User: The target is a bacterial anti-sigma factor antagonist.

Target sequence: MAFNIESEIINNAAKLTLIGELDGGTAPLFKEKIEEVAQAEISKLVLMMDQLEYMSSAGLRILVFAKQKMGSGVEIFLVGTQEMVNDTIEQTGLHHSFHLVESYDFHS

Starting nanobody, numbered sequentially: QVQLQESGGGLVQPGGSLRLSCAASGSISHFALLGWYRQDPGKGRELVALIFSDGTEYYAGSVKGRFTISRDNAKNTVYLEMSSLKPEDTAVYYCNAARAGPGGRLQSFWGQGTQVTVSS

Backbone model:
């Protein structure tokens, strides 16, 4: 599946929807979206990952970039991670640095 | 198969410094991630630091500003420079190297660990 990423701002949250396969070739698109939403006044970065079927180490690197770019004042949520993607995150221990959740309520 | 061997652990007073080394039996230049983890008895391994192939570094919040990860590809060695050590840094420290494996999953290699004890 071709990689696609869409963004929108909902209240104080940036919602990024990741679809398809995230690898070394597509990681730059993810990084560009992180840089773009980092310019907004947000307190939450919410990655909708239920349609992300694969993520390589390049994707992990962009998650780390996002954590550093957004700073301690922004909470980062990884929503609906599929088993393979979740295993990759947990294998590195990075799951302790993010909020892995099944769903996110943008209206609370 | 790559084998990893940690060294440089020991007993140190609070505020002290240590340098851990992780020697690999083969080239480390092809690994996507190199990292240090630590573990207390009866607990899971905690990520301490990562270094990616492009030089991007990650540090757990509890060690950021005190620890520095680095690598020397010519010596096939990964380092952890630890300063301002605290009793809560007491643990067995493990080196990890990871690369793309079959089916798109990461393949990890672990060292045997080296003990760091911070105590007066």
């Amino acid at each position: 599946m071709a990689f696609n990423i869409e963004s929108e701002i909902i209240n104080n949250a940036a919602k990024l929807t990741l679809i398809g396969e995230l690898d070394g070739g597509t990681a730059p698109l993810f990084k560009e979206k992180i840089e773009e939403v980092a310019q907004a006044e947000i307190s939450k970065l919410v990655l909708m990952m239920d349609q992300l079927e694969y993520m390589s180490s390049a994707g992990l690197r962009i998650l780390v970039f996002a954590k550093q770019k957004m700073g301690s004042g922004v909470e980062i949520f990884l929503v609906g991670t599929q088993e393979m993607v979740n295993d990759t995150i947990e294998q590195t221990g990075l799951h302790h640095s993010f909020h892995l959740v099944e769903s996110y309520d943008f209206h609370s | 198969q790559v084998q990893l061997q940690e060294s440089g652990g020991g007993l140190v007073q609070p505020g002290g410094s240590l340098r851990l080394s992780c020697a690999a039996s083969g080239s480390i230049s092809h690994f996507a991630l190199l990292g240090w983890y630590r573990q207390d008895p009866g607990k899971g391994r905690e990520l301490v630091a990562l270094i990616f192939s492009d030089g991007t570094e990650y540090y757990a919040g509890s060690v950021k500003g005190r620890f520095t990860i680095s690598r020397d590809n010519a010596k096939n060695t990964v380092y952890l420079e630890m300063s301002s050590l605290k009793p809560e840094d007491t643990a067995v420290y493990y080196c990890n190297a990871a690369r793309a494996g079959p089916g798109g999953r990461l393949q990890s290699f672990w060292g045997q660990g080296t003990q760091v004890t911070v105590s007066s």

All structures and binding effects here are computed, not observed.

Does the binder edit F52W do anything to binding?

Model: Yes, it is predicted to weaken it. Both rings lie against target L60, R61 and V64 from CDR2, but with tryptophan, binder L47 and L50 lose target L94 and binder D54 stops packing against target R61. Despite gains elsewhere, the larger ring seems to unsettle its neighbours.

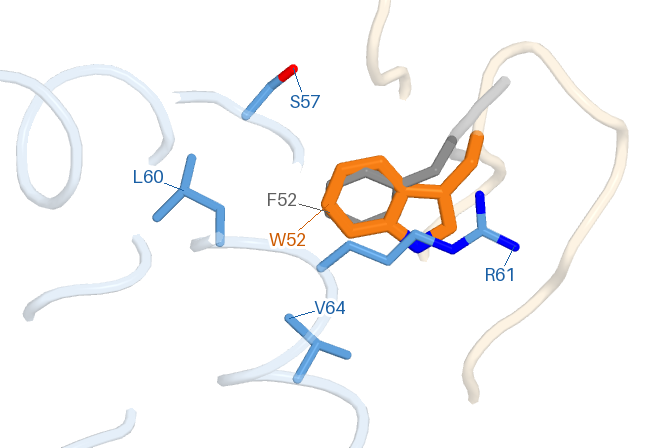
F52W beside target L60, R61 and V64, with the old side chain gray, the new one orange and target residues blue. Each close-up shows one of several predicted models, with close polar atoms joined by dashes; only those that persist from model to model count as bonds in the text.

User: Does L33M/L50M/Y58M/G103I bind less or more avidly than the parent?

Model: Far less avidly, by prediction, and the pose shifts. Binder M33 reaches more of the target, but M50 only grazes target V64 and L94, and I103 finds no lasting partner. M58 gives up the tyrosine's contact with target L94 and hydrogen bond to S97. The blame cannot be pinned on one edit.

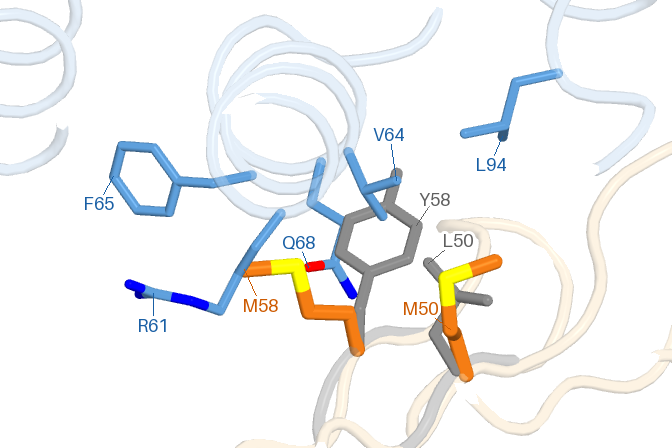
Y58M and L50M near target V64, F65 and L94, with the old binder laid onto the new pose.

User: Predict the consequence of Y58R for target engagement.

Model: Probably much weaker engagement. This CDR2 arginine keeps target V64 but trades L94 and S97 for F65 and Q68, while binder E57 and L106 lose backbone hydrogen bonds to the target. A flexible, charged chain seems a poor substitute for a ring on this largely hydrophobic patch.

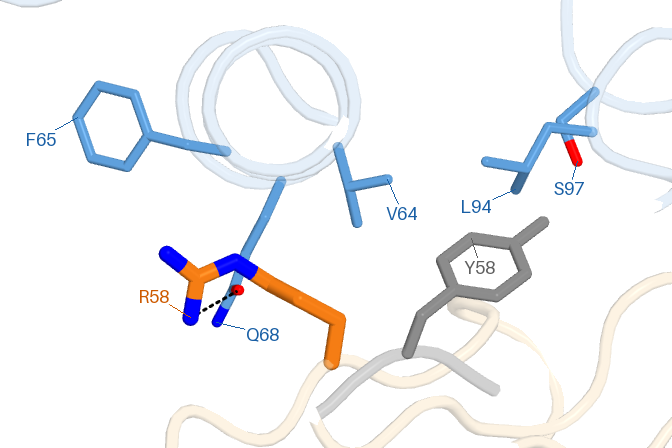
Y58R among target V64, F65, Q68, L94 and S97.

User: Would R105Y be a step backward?

Model: No, the prediction is more like standing still, so the parent stays. This CDR3 position swaps a salt bridge with target D87 for nonpolar contact with target M84, apparently an even trade.

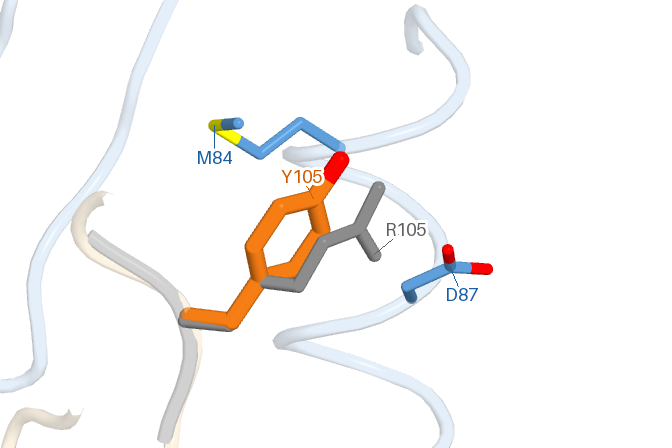
R105Y beside target M84 and D87.

User: True or false: with F52Y/D54M/Y58S/L106R, the binder no longer binds as well as the parent.

Model: True, it is predicted to bind far less well. No reliable pose emerges, so the new contacts are unknown. The edits remove the charge pairing with target R61 and the ring covering target V64 and L94, and either loss could matter.

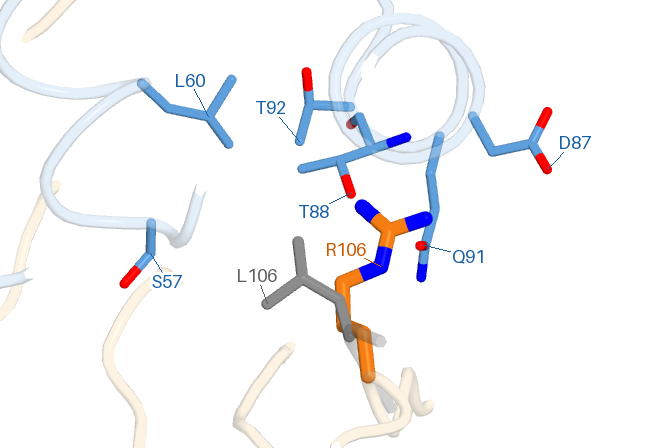
L106R near target T88, Q91 and T92, with the variant laid onto the earlier design's pose.

User: True or false: S108E would boost affinity.

Model: True, predicted affinity goes up, and this becomes the parent. The CDR3 serine only brushes target Q91, whereas glutamate forms a hydrogen bond with it, probably thanks to its longer reach.

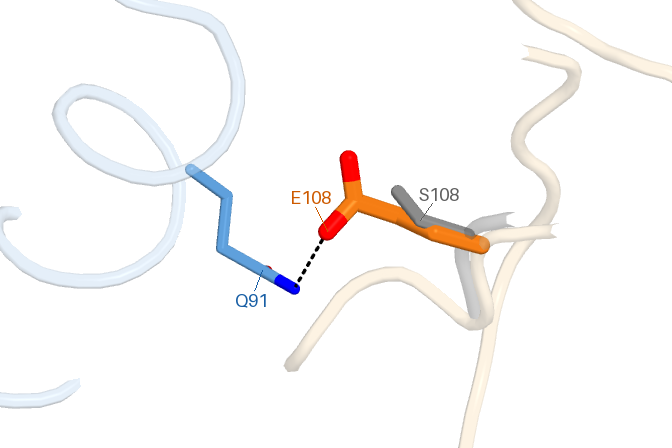
S108E beside target Q91.

User: Does Y58W/R105K change binding at all?

Model: Yes, it is predicted to weaken it greatly. Binder K105 forms a salt bridge with target D87, which the parent's arginine now hardly reaches. W58 keeps target V64 and L94 but loses S97. The bulkier ring may fit poorly, though neither edit is tested alone.

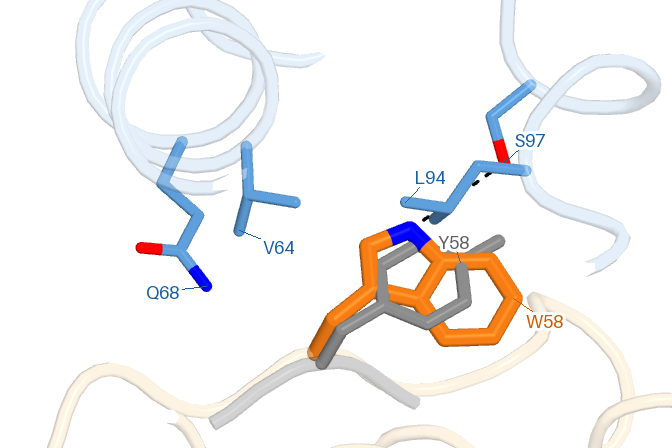
Y58W among target V64, Q68, L94 and S97.

User: Is L33I/Y58F a less or more avid binder than the parent?

Model: More avid, in the prediction, and both edits carry forward. In CDR1, I33 settles against target S57, which leucine only skims in the parent. F58 still covers target V64, L94 and S97 without the hydrogen bond to S97, suggesting that the ring matters more than its hydroxyl. Binder R105 also gains contact with target D87.

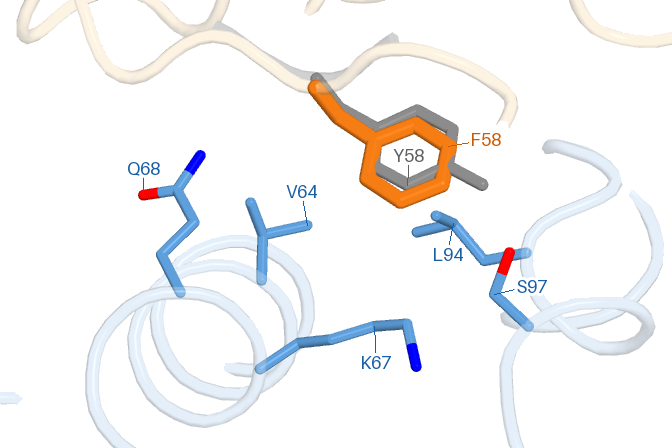
Y58F among target V64, L94 and S97.

User: What should F52L do to target engagement?

Model: Probably weaken it sharply, and no dependable pose remains. Leucine is still hydrophobic, but may lack the broad, flat face needed to span target L60, R61 and V64. Since tryptophan also fares worse, the site appears selective for size and shape.

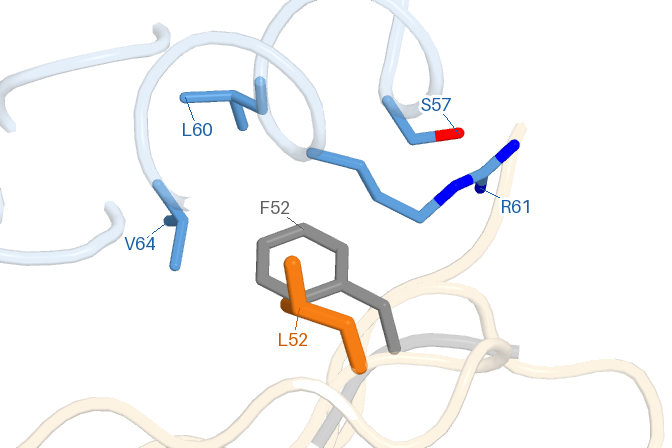
F52L near target L60, R61 and V64.

User: Would I33M/F58I set this binder back?

Model: Yes, predicted binding worsens greatly, with no trustworthy pose to inspect. The edits replace the binder's contact with target S57 and its ring over target V64, L94 and S97. Losing the ring is a plausible cause, but M33 could contribute.

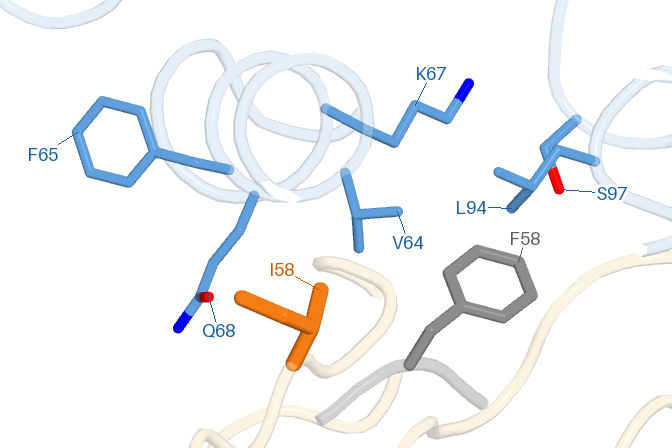
F58I near target V64, L94 and S97.

User: True or false: A32N/A98K/A100D/G104K binds less well than the parent.

Model: False; it is predicted to bind better, and becomes the parent. Binder N32 firms up a faint contact with target S57. In CDR3, K98 lies along target Q91 and T92, and D100 meets target S56 and hydrogen-bonds to the side chain and backbone of S57, where neither alanine had a steady partner. K104 exchanges glycine's backbone hydrogen bond to target T88 for a salt bridge with E21 and contact with Y54. Longer polar side chains seem to recruit unused surface, though the credit belongs to the set.

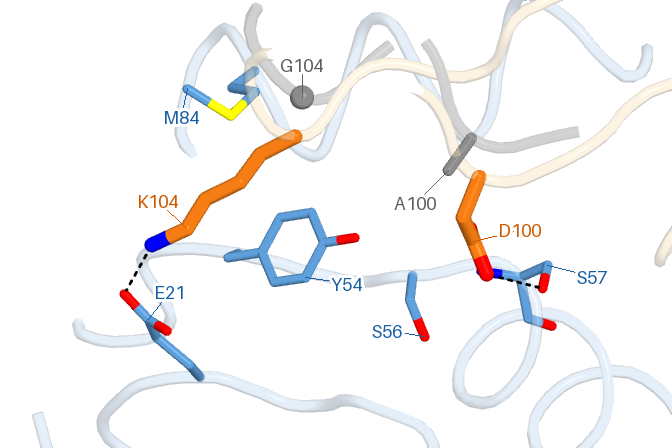
G104K and A100D near target E21, Y54, S56 and S57.

User: True or false: L50F/F52Y/K104G/R105K would raise affinity.

Model: False; predicted affinity goes down. Binder F50 adds target V64, Y52 leaves V64 and hydrogen-bonds to the target backbone at S57 and R61, and K105 meets target M84. G104 regains target T88 but forfeits E21 and Y54. Binder I33, L47 and D54 also lose packing, so the losses apparently outweigh the gains.

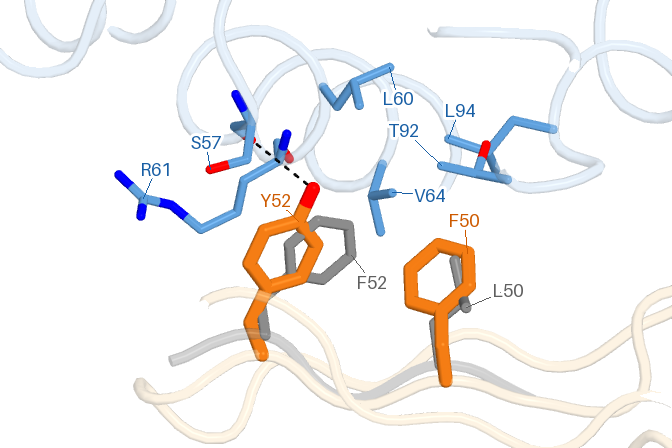
F52Y and L50F near target S57, R61, V64 and L94.

User: Does F58Q/D100T/K104V/E108N have any effect on binding?

Model: Yes, it is predicted to weaken it severely, and the pose becomes uncertain. The binder loses its ring over target V64 and L94, along with the charged side chains serving target S57, E21 and Q91. Their separate costs are unknown.

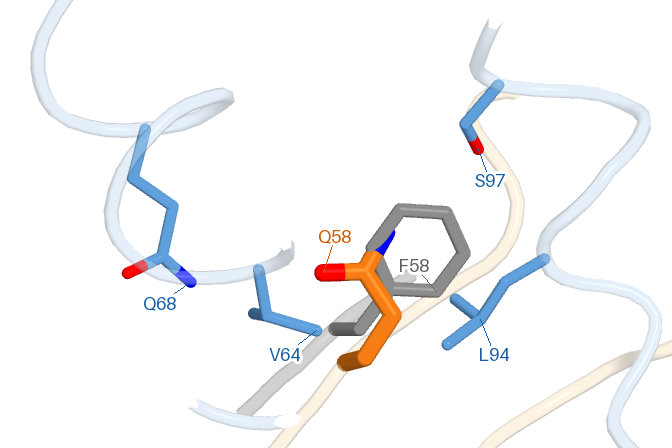
F58Q near target V64, L94 and S97.

User: Will N32D/F52W/K98P/R105L bind less or more avidly than the parent?

Model: Less avidly, as modelled. Binder D32 and W52 gain hydrogen bonds to target S57, but P98 gives up target Q91 and T92, and L105 makes only glancing contacts. As with F52W alone, binder D54 stops packing against target R61, which may again reflect the ring's bulk.

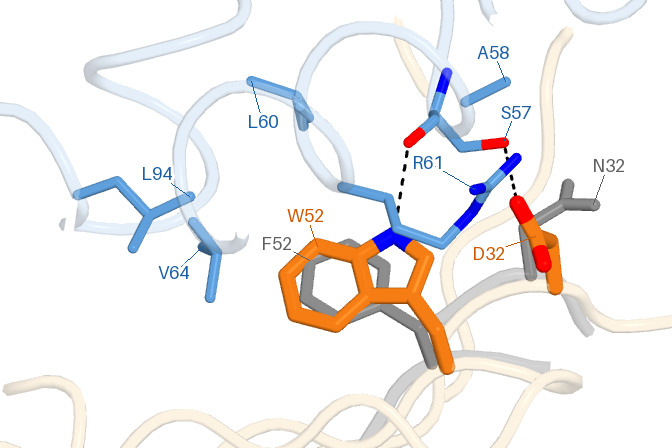
F52W and N32D near target S57, L60, R61 and V64.

User: Predict how L50R/T56R/K98Y/E108G affects engagement.

Model: Probably much weaker engagement. Binder R50 leaves hydrophobic target L94 for T92, and R56 moves from target R61 toward F65 and Q68, nearing the like charge of target K31. Y98 adds a hydrogen bond to the backbone of target Q91, but G108 and L106 lose theirs to that residue. Repulsion and lost hydrophobic contact may both contribute.

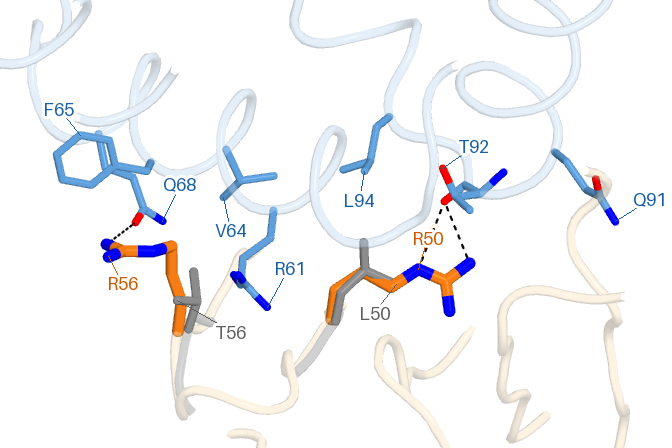
T56R and L50R near target F65, Q68, T92 and L94.

User: Would F58Y/K98R be a step backward?

Model: No, predicted binding stays about level, and the parent is kept. Binder Y58 restores the hydrogen bond to target S97, and R98 adds one to the backbone of target Q91, both retaining the old packing. The extra bonds bring no evident gain, perhaps because they merely replace bonds to water.

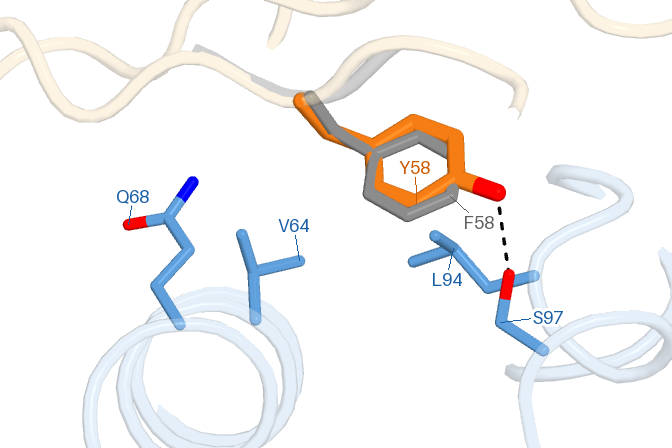
F58Y among target V64, L94 and S97.

User: True or false: with K104R, the binder no longer matches the parent.

Model: False; it is predicted to bind about as well, and the lysine stays. Arginine keeps the salt bridge with target E21 and the contact with Y54, so either long, positive side chain seems to serve.

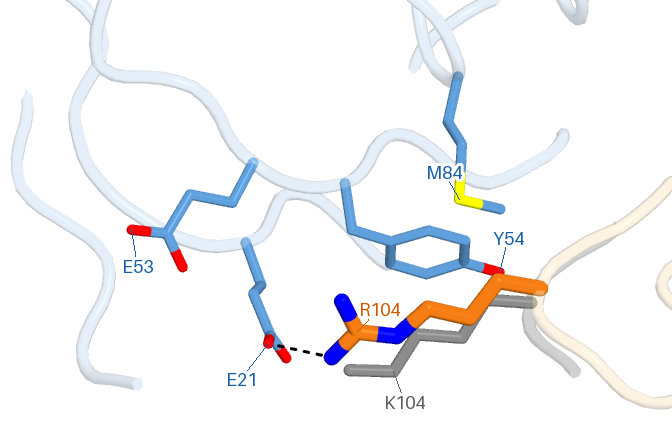
K104R beside target E21 and Y54.

User: Which design is best overall, and what does this target want?

Model: The best carries A32N/L33I/Y58F/A98K/A100D/G104K/S108E. It has a confidently modelled interface and is predicted to bind far better than the starting design.

Its sequence: QVQLQESGGGLVQPGGSLRLSCAASGSISHFNILGWYRQDPGKGRELVALIFSDGTEFYAGSVKGRFTISRDNAKNTVYLEMSSLKPEDTAVYYCNAKRDGPGKRLQEFWGQGTQVTVSS

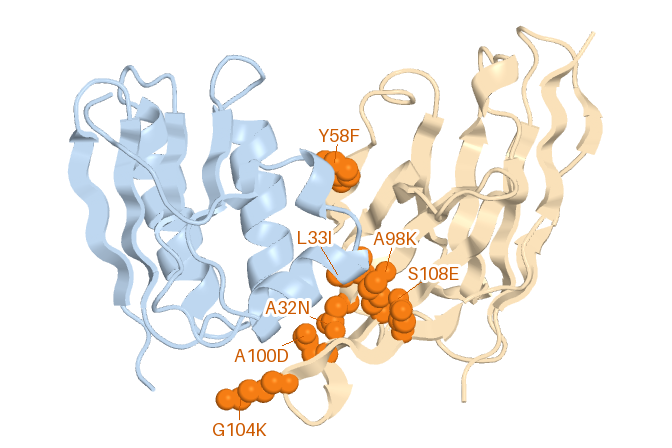
The final complex, with the target pale blue, the binder pale orange and side chains that differ from the start as orange spheres.

The predictions favor a hydrophobic core against the target's helices: phenylalanine at binder 52 over target L60, R61 and V64, and phenylalanine or tyrosine at binder 58 over target V64, L94 and S97. Around it, binder L47 and L50 meet target L94, framework Y37 holds target T92, and binder D54 pairs with target R61.

Beyond that core, they favor polar side chains with enough reach, most clearly glutamate at binder 108 for target Q91. Binder N32, I33 and D100 at target S57, lysine or arginine at 98 along target Q91 and T92, and either at 104 for target E21 also belong to favored designs, though they first arrive in groups. Binder 105 tolerates arginine or tyrosine.

They disfavor leucine or tryptophan at binder 52 and arginine at 58. With less certainty, because the edits come bundled, they also disfavor other non-aromatic residues or tryptophan at 58, arginine at 50 and 56, and extra hydrogen bonds gained at the expense of core packing.